Scientist: The target is a STAS domain-containing protein from Pseudomonadota: MISCDGDRCTLQGPLTMDNVVAVLDEGSRLLPTGPRIVVDLAGVTEVDSAAVSLLLEWRRTAQRSGRKVEFANLSANLKSLAALYGVSDLLGG

The starting binder is a 115-residue nanobody: QLQLVESGGGLVQAGGSMRLSCAASRNTDGLLMGWHRQAPGKQRELVAKIWREYTKYADSVKGRFTISRDNTKNTVYLQMNSLKVEDTAVYYCAATDFLFGETYWGQGTQVTVSS

Predicted complex (target, then binder):
Amino acid sequence: MISCDGDRCTLQGPLTMDNVVAVLDEGSRLLPTGPRIVVDLAGVTEVDSAAVSLLLEWRRTAQRSGRKVEFANLSANLKSLAALYGVSDLLGG
Amino acid sequence: QLQLVESGGGLVQAGGSMRLSCAASRNTDGLLMGWHRQAPGKQRELVAKIWREYTKYADSVKGRFTISRDNTKNTVYLQMNSLKVEDTAVYYCAATDFLFGETYWGQGTQVTVSS
């Protein structure tokens, strides 16, 4: 699901309530610890509200430690969900 | 620092029910909380995890166990129904901080299921 090259990580496949806990667990092992992290979402296929929650959690956790996470290539569905929940600015910048 | 204290274990008859509690020393919002167990002679295995309202269960306990949390009490619960002798184990509460990958463990509580 997650693969990283330096400070850029790529997510592949679905990101839904069915797998969000596994993806969080995987991220705790794989996400880099540098000052900036780019999470590329181009490979994310299916999303629901759990996806928005996960991305916000990663953003919150990074900010707590003085790091910045940026999200790139949000799908149309994910952008629509972010707008519905009023968090487009937090995820899309 | 996060301290986790399990309670609620003990002896129960097969087919019975039991609820475990895990009290955390501080707010666990945003943490991945979970229960693991270790039977004699076996490796520690995942039982259930919870993050916010999202859950994941080991196949061996699906439909019988339910993980839940009470954020006002910083407590995570494991409701165990339809208990089997093979559920006998020491049950451990765990919490993971995502960014640093650190996992905090409780001391464990014994659950013994008698036939």
């Amino acid at each position: 699901m997650i693969s990283c090259d330096g400070d850029r990580c790529t997510l592949q496949g679905p990101l839904t309530m069915d797998n969000v806990v596994a993806v969080l667990d995987e991220g705790s092992r794989l996400l880099p610890t540098g000052p900036r992290i780019v999470v590329d979402l181009a490979g994310v296929t299916e999303v629901d509200s759990a996806a928005v929650s996960l991305l916000l959690e990663w953003r919150r956790t990074a900010q707590r430690s003085g790091r910045k996470v940026e999200f790139a290539n949000l799908s149309a569905n994910l952008k629509s969900l972010a707008a519905l929940y009023g968090v487009s600015d937090l995820l899309g910048g | 620092q996060l301290q986790l204290v399990e309670s609620g274990g003990g002896l129960v008859q097969a087919g019975g029910s039991m609820r475990l509690s895990c009290a955390a020393s501080r707010n666990t919002d945003g943490l991945l909380m979970g229960w693991h167990r270790q039977a004699p002679g076996k490796q520690r295995e995942l039982v259930a995890k919870i993050w916010r309202e999202y859950t994941k269960y080991a196949d061996s306990v699906k439909g019988r166990f339910t993980i839940s949390r009470d954020n006002t009490k910083n407590t995570v619960y494991l409701q165990m129904n339809s208990l089997k002798v093979e559920d006998t184990a020491v049950y451990y509460c765990a919490a993971t901080d995502f960014l640093f990958g650190e996992t905090y463990w409780g001391q464990g509580t014994q659950v013994t299921v008698s036939s």

How does it sit?

Colleague: Mostly against helices. Numbering sequentially rather than by an antibody scheme, CDR2's Trp51 and Tyr54 cover a largely hydrophobic patch, while Lys49 forms a salt bridge with target Asp25. CDR3 reaches from target Leu24 to Arg67. All structures and outcomes here are computed, not measured experimentally.

Scientist: Binder Gly101 only grazes target Ser28. How does Gly101→Asn fare against the start?

Colleague: It is predicted to fare worse. No reliable pose emerges, so contacts cannot explain why.

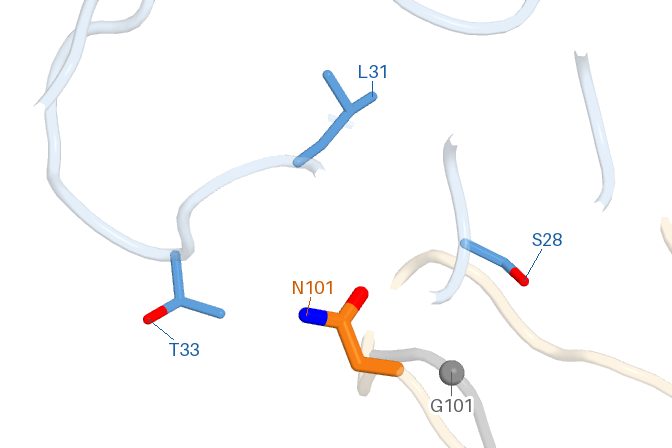
Gly101→Asn, with the old residue gray, the new orange, and target Ser28, Leu31 and Thr33 blue. Throughout, dashed lines are the polar contacts of just the one model drawn; some don't hold up in repeat predictions, and the text doesn't count them.

Scientist: Binder Trp51 lies against target Val20, Leu24, Ser53, Leu54 and Glu57, and binder Tyr54 against target Met17, Val20 and Ala50. What would you expect Trp51→Gln + Tyr54→Leu to do to binding?

Colleague: Probably weaken it. The placement is uncertain. Losing both aromatics plausibly uncovers the hydrophobic patch, though their effects are inseparable here.

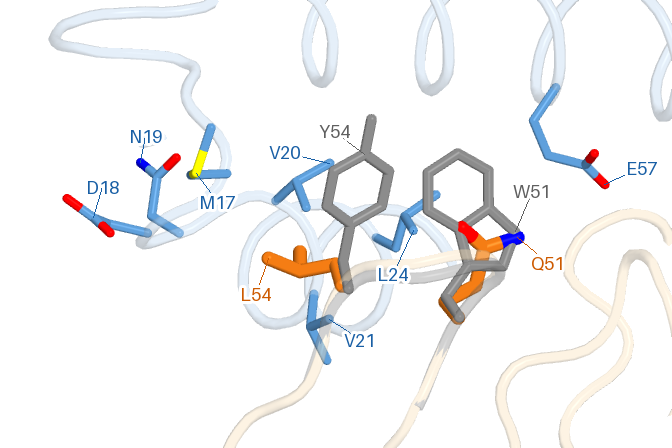
Trp51→Gln + Tyr54→Leu, laid onto the earlier pose, near target Met17, Val20 and Leu24.

Scientist: Binder Leu32 touches target Asp25, and binder Arg52 brushes target Ser53 and Glu57. Following Leu32→Lys + Arg52→His, how does binding compare?

Colleague: It is predicted to be worse than the start. Lysine near aspartate sounds attractive, but without a dependable pose the cause stays open.

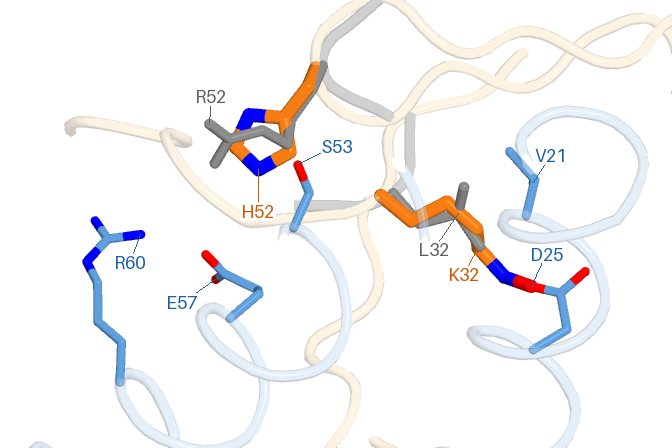
Leu32→Lys + Arg52→His near target Asp25, Ser53 and Glu57.

Scientist: What does Tyr54→Phe, over target Met17, Val20 and Ala50, do to affinity?

Colleague: Predicted affinity holds steady, so the start remains the current lead. Phenylalanine meets the same residues, suggesting the hydroxyl adds little.

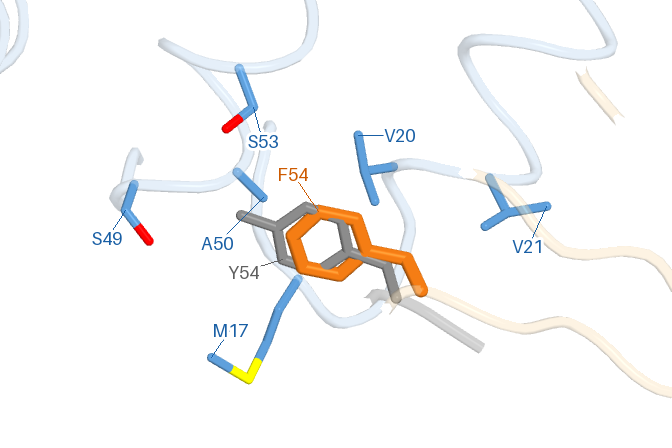
Tyr54→Phe beside target Met17, Val20 and Ala50.

Scientist: Binder Lys56 rests on target Val21. How would you characterise Lys56→Leu?

Colleague: Greatly improved predicted binding, making this the current lead. Leucine covers target Val21 and Ala22, and binder Lys49 gains packing against target Asp25. A nonpolar side chain probably suits the valine and alanine better than a charged one that prefers water.

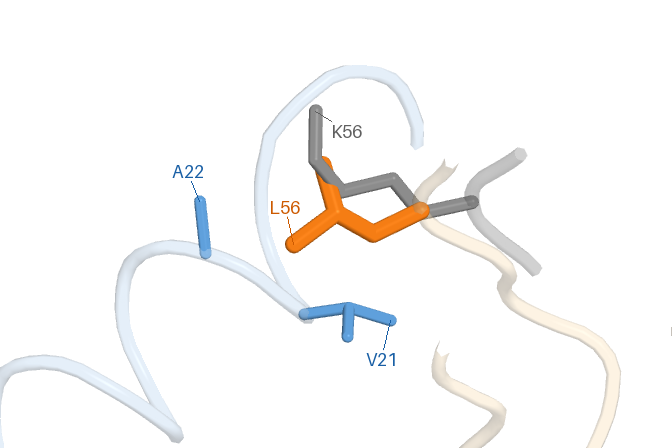
Lys56→Leu beside target Val21 and Ala22.

Scientist: Does Trp51→Arg, on the patch around target Val20 and Leu24, bind more tightly than this lead?

Colleague: No, far less tightly in the prediction, with no settled pose. Arginine is large too, but its charge likely suits this patch poorly.

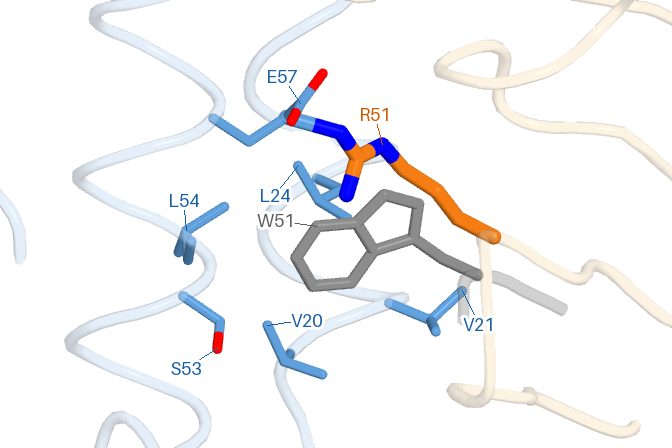
Trp51→Arg among target Val20, Leu24, Leu54 and Glu57.

Scientist: Binder Tyr54 covers target Met17, Val20 and Ala50; binder Leu99 meets target Trp58, Thr61 and Ala62. How does Tyr54→Pro + Leu99→Tyr fare?

Colleague: Far worse than the current lead, by prediction. Proline trades target Ala50 for Val21, tyrosine trades target Trp58 for Ile37 and Val69, and binder Phe100 loses target Arg67. Proline may distort CDR2, or tyrosine's bulk may displace CDR3.

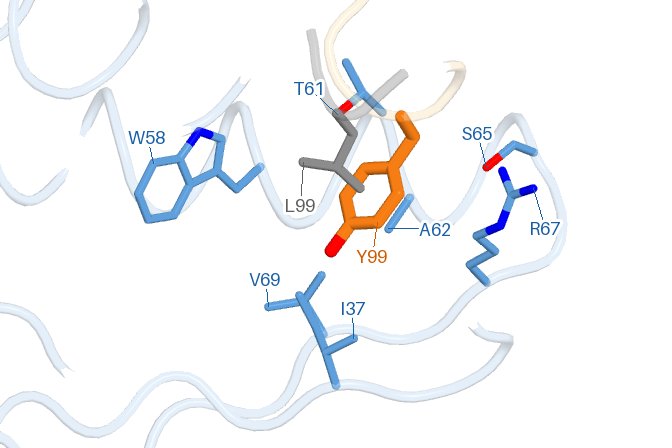
Leu99→Tyr among target Ile37, Trp58, Thr61, Ala62 and Val69.

Scientist: What would you expect from Trp51→Val, where the ring spans target Val20, Leu24 and Leu54?

Colleague: Much weaker predicted binding. The pose is unresolved, but hydrophobicity alone seems insufficient: valine lacks tryptophan's broad surface.

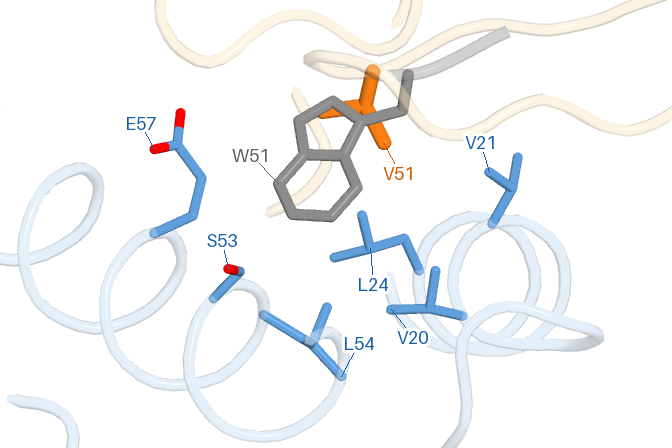
Trp51→Val among target Val20, Leu24 and Leu54.

Scientist: Binder Lys49 pairs with target Asp25, while Trp51 covers that same patch. How does Lys49→Ile + Trp51→Ser compare with the current lead?

Colleague: It is modelled to bind far worse and cannot be placed reliably. The salt-bridging charge and the large ring both disappear, and either loss could matter.

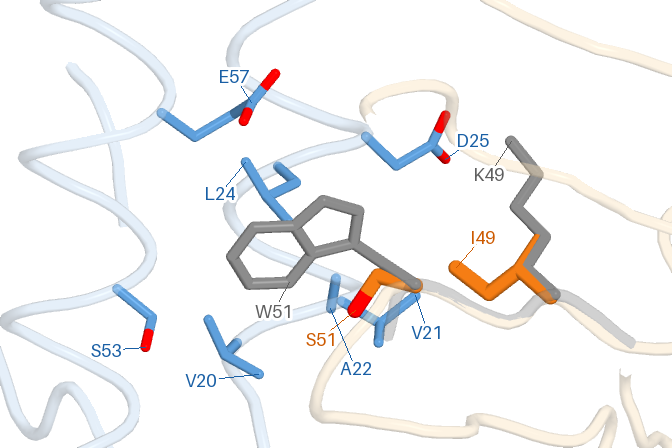
Lys49→Ile + Trp51→Ser, laid onto the earlier pose, near target Val20, Leu24 and Asp25.

Scientist: What does Gly101→Tyr do to affinity, given glycine's faint contact with target Ser28?

Colleague: It lowers predicted affinity, although tyrosine lies against target Ser28 and Thr33. Perhaps the loop needs a backbone shape that glycine adopts more easily.

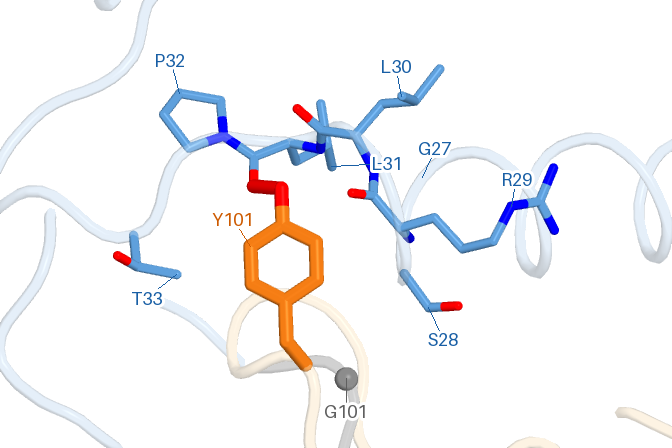
Gly101→Tyr near target Ser28 and Thr33.

Scientist: How would you characterise Lys49→Tyr, at the salt bridge to target Asp25?

Colleague: Severely impaired predicted binding. Tyrosine touches target Val21 and Asp25 and hydrogen-bonds to the latter, but a neutral hydroxyl apparently cannot substitute for the charge pairing.

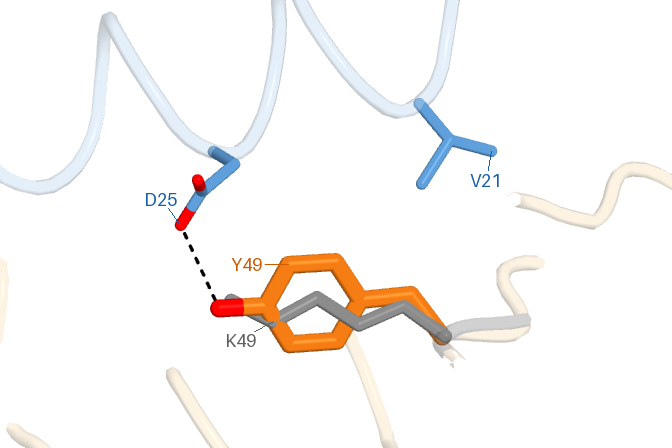
Lys49→Tyr beside target Val21 and Asp25.

Scientist: In the current lead, binder Asp97 skims target Thr61, and binder Phe98 contacts target Leu24 and Glu57. Does Asp97→Glu + Phe98→Leu bind more tightly?

Colleague: Yes, it is predicted to, and it becomes the current lead. Glutamate just brushes target Ser28, while leucine keeps phenylalanine's partners and adds target Trp58. Leucine may fit more snugly, but neither replacement can take the credit alone.

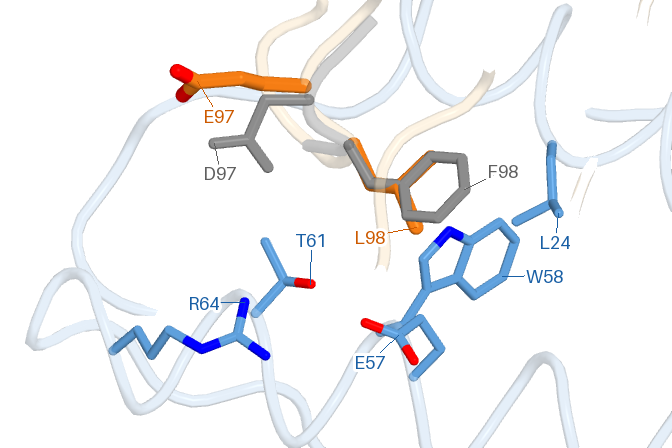
Asp97→Glu + Phe98→Leu near target Leu24, Glu57, Trp58 and Thr61.

Scientist: Binder Phe100 now hardly reaches target Thr33 and Arg67. How does Phe100→Thr fare?

Colleague: Better in the prediction, so it is carried forward too. Threonine only grazes target Ser28, which explains little. Replacing a poorly buried ring with a small polar group may help the loop settle.

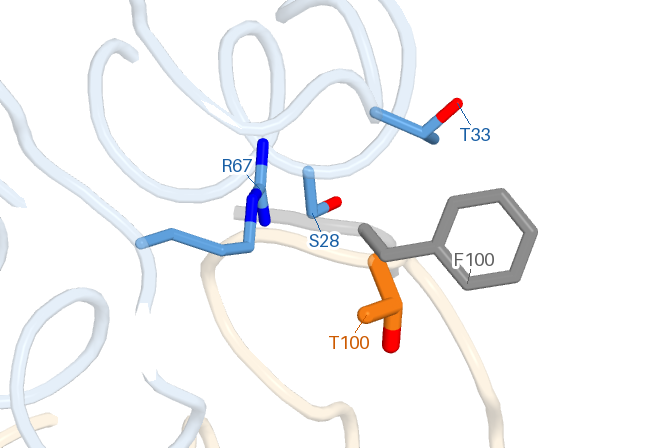
Phe100→Thr near target Ser28, Thr33 and Arg67.

Scientist: In this lead, binder Gly101 and target Ser28 share a backbone-to-backbone hydrogen bond. What would you expect Gly101→Ala to do to binding?

Colleague: Probably weaken it. That bond gives way to a faint contact, although binder Leu99 gains a backbone hydrogen bond to target Arg67. As with asparagine and tyrosine, adding a side chain may disturb the loop's preferred shape.

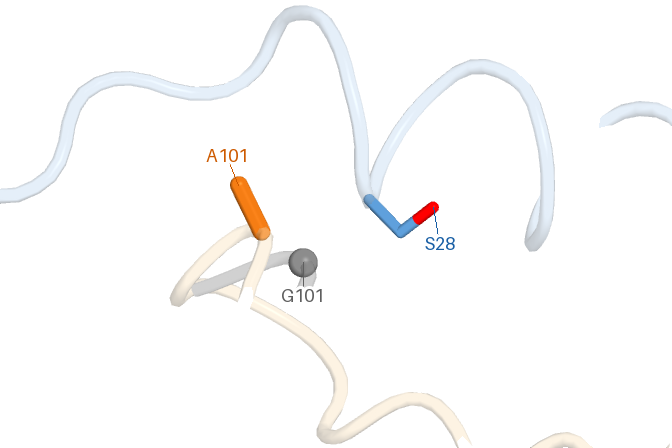
Gly101→Ala beside target Ser28.

Scientist: Binder Leu98 sits against target Leu24 and Glu57. Following Leu98→Asn, how does binding compare with the current lead?

Colleague: It is computed to be worse. Asparagine keeps both partners and hydrogen-bonds to Glu57, and binder Leu99 gains target Leu31 and Arg67. However, binder Gly101 loses its bond to target Ser28. That loss, or burying a polar amide against leucine, may outweigh the gains.

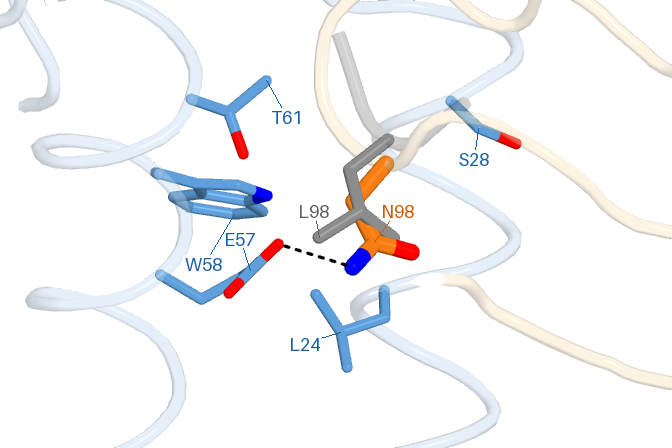
Leu98→Asn near target Leu24, Ser28 and Glu57.

Scientist: Binder Trp51 still fills its patch, and binder Arg52 now forms a salt bridge with target Glu57, close to the like charge of target Arg60. What does Trp51→Val + Arg52→Glu do to affinity?

Colleague: It sharply lowers predicted affinity. Valine retains only target Leu24. Glutamate pairs with target Arg60 but faces the negative Glu57. New hydrogen bonds, from binder Gly30's backbone to target Glu57 and from binder Tyr54 to target Ser53, do not compensate. Valine alone is already very costly in an earlier lead, so the charge reversal's share is unclear.

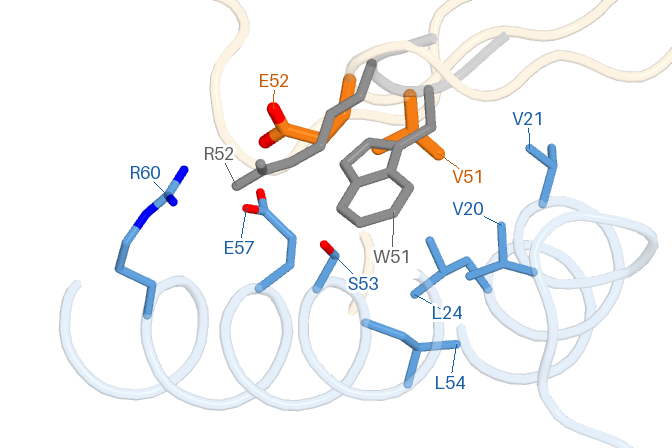
Trp51→Val + Arg52→Glu near target Leu24, Glu57 and Arg60.

Scientist: Which design ranks highest overall?

Colleague: The one carrying Lys56→Leu + Asp97→Glu + Phe98→Leu + Phe100→Thr, with a confidently modelled interface and far better predicted binding than the start: QLQLVESGGGLVQAGGSMRLSCAASRNTDGLLMGWHRQAPGKQRELVAKIWREYTLYADSVKGRFTISRDNTKNTVYLQMNSLKVEDTAVYYCAATELLTGETYWGQGTQVTVSS

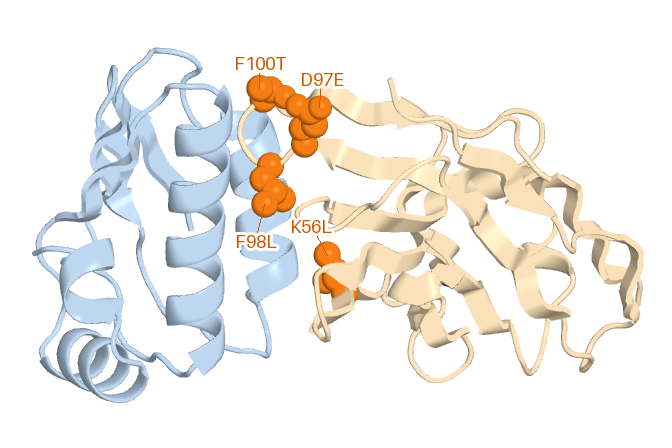
The final complex, with the target pale blue, the binder pale orange and side chains differing from the start as orange spheres.

Scientist: What does this target want from a binder?

Colleague: In CDR2, the predictions favor tryptophan at 51 over target Val20, Leu24 and Leu54, a positive lysine at 49 for target Asp25, and leucine at 56 against target Val21 and Ala22. Either tyrosine or phenylalanine serves at 54.

In CDR3, they favor leucine at 98, accompanied by glutamate at 97, with threonine over phenylalanine at 100 and glycine at 101 for the backbone's approach to target Ser28. Leucine stays at 99 against target Trp58, Thr61 and Ala62, though no variant isolates its role.

They argue against shrinking or charging binder position 51, neutralising 49, putting a polar amide at 98, or adding a side chain at 101. An extra hydrogen bond or contact does not necessarily repay the loss of a salt bridge or well-matched nonpolar packing.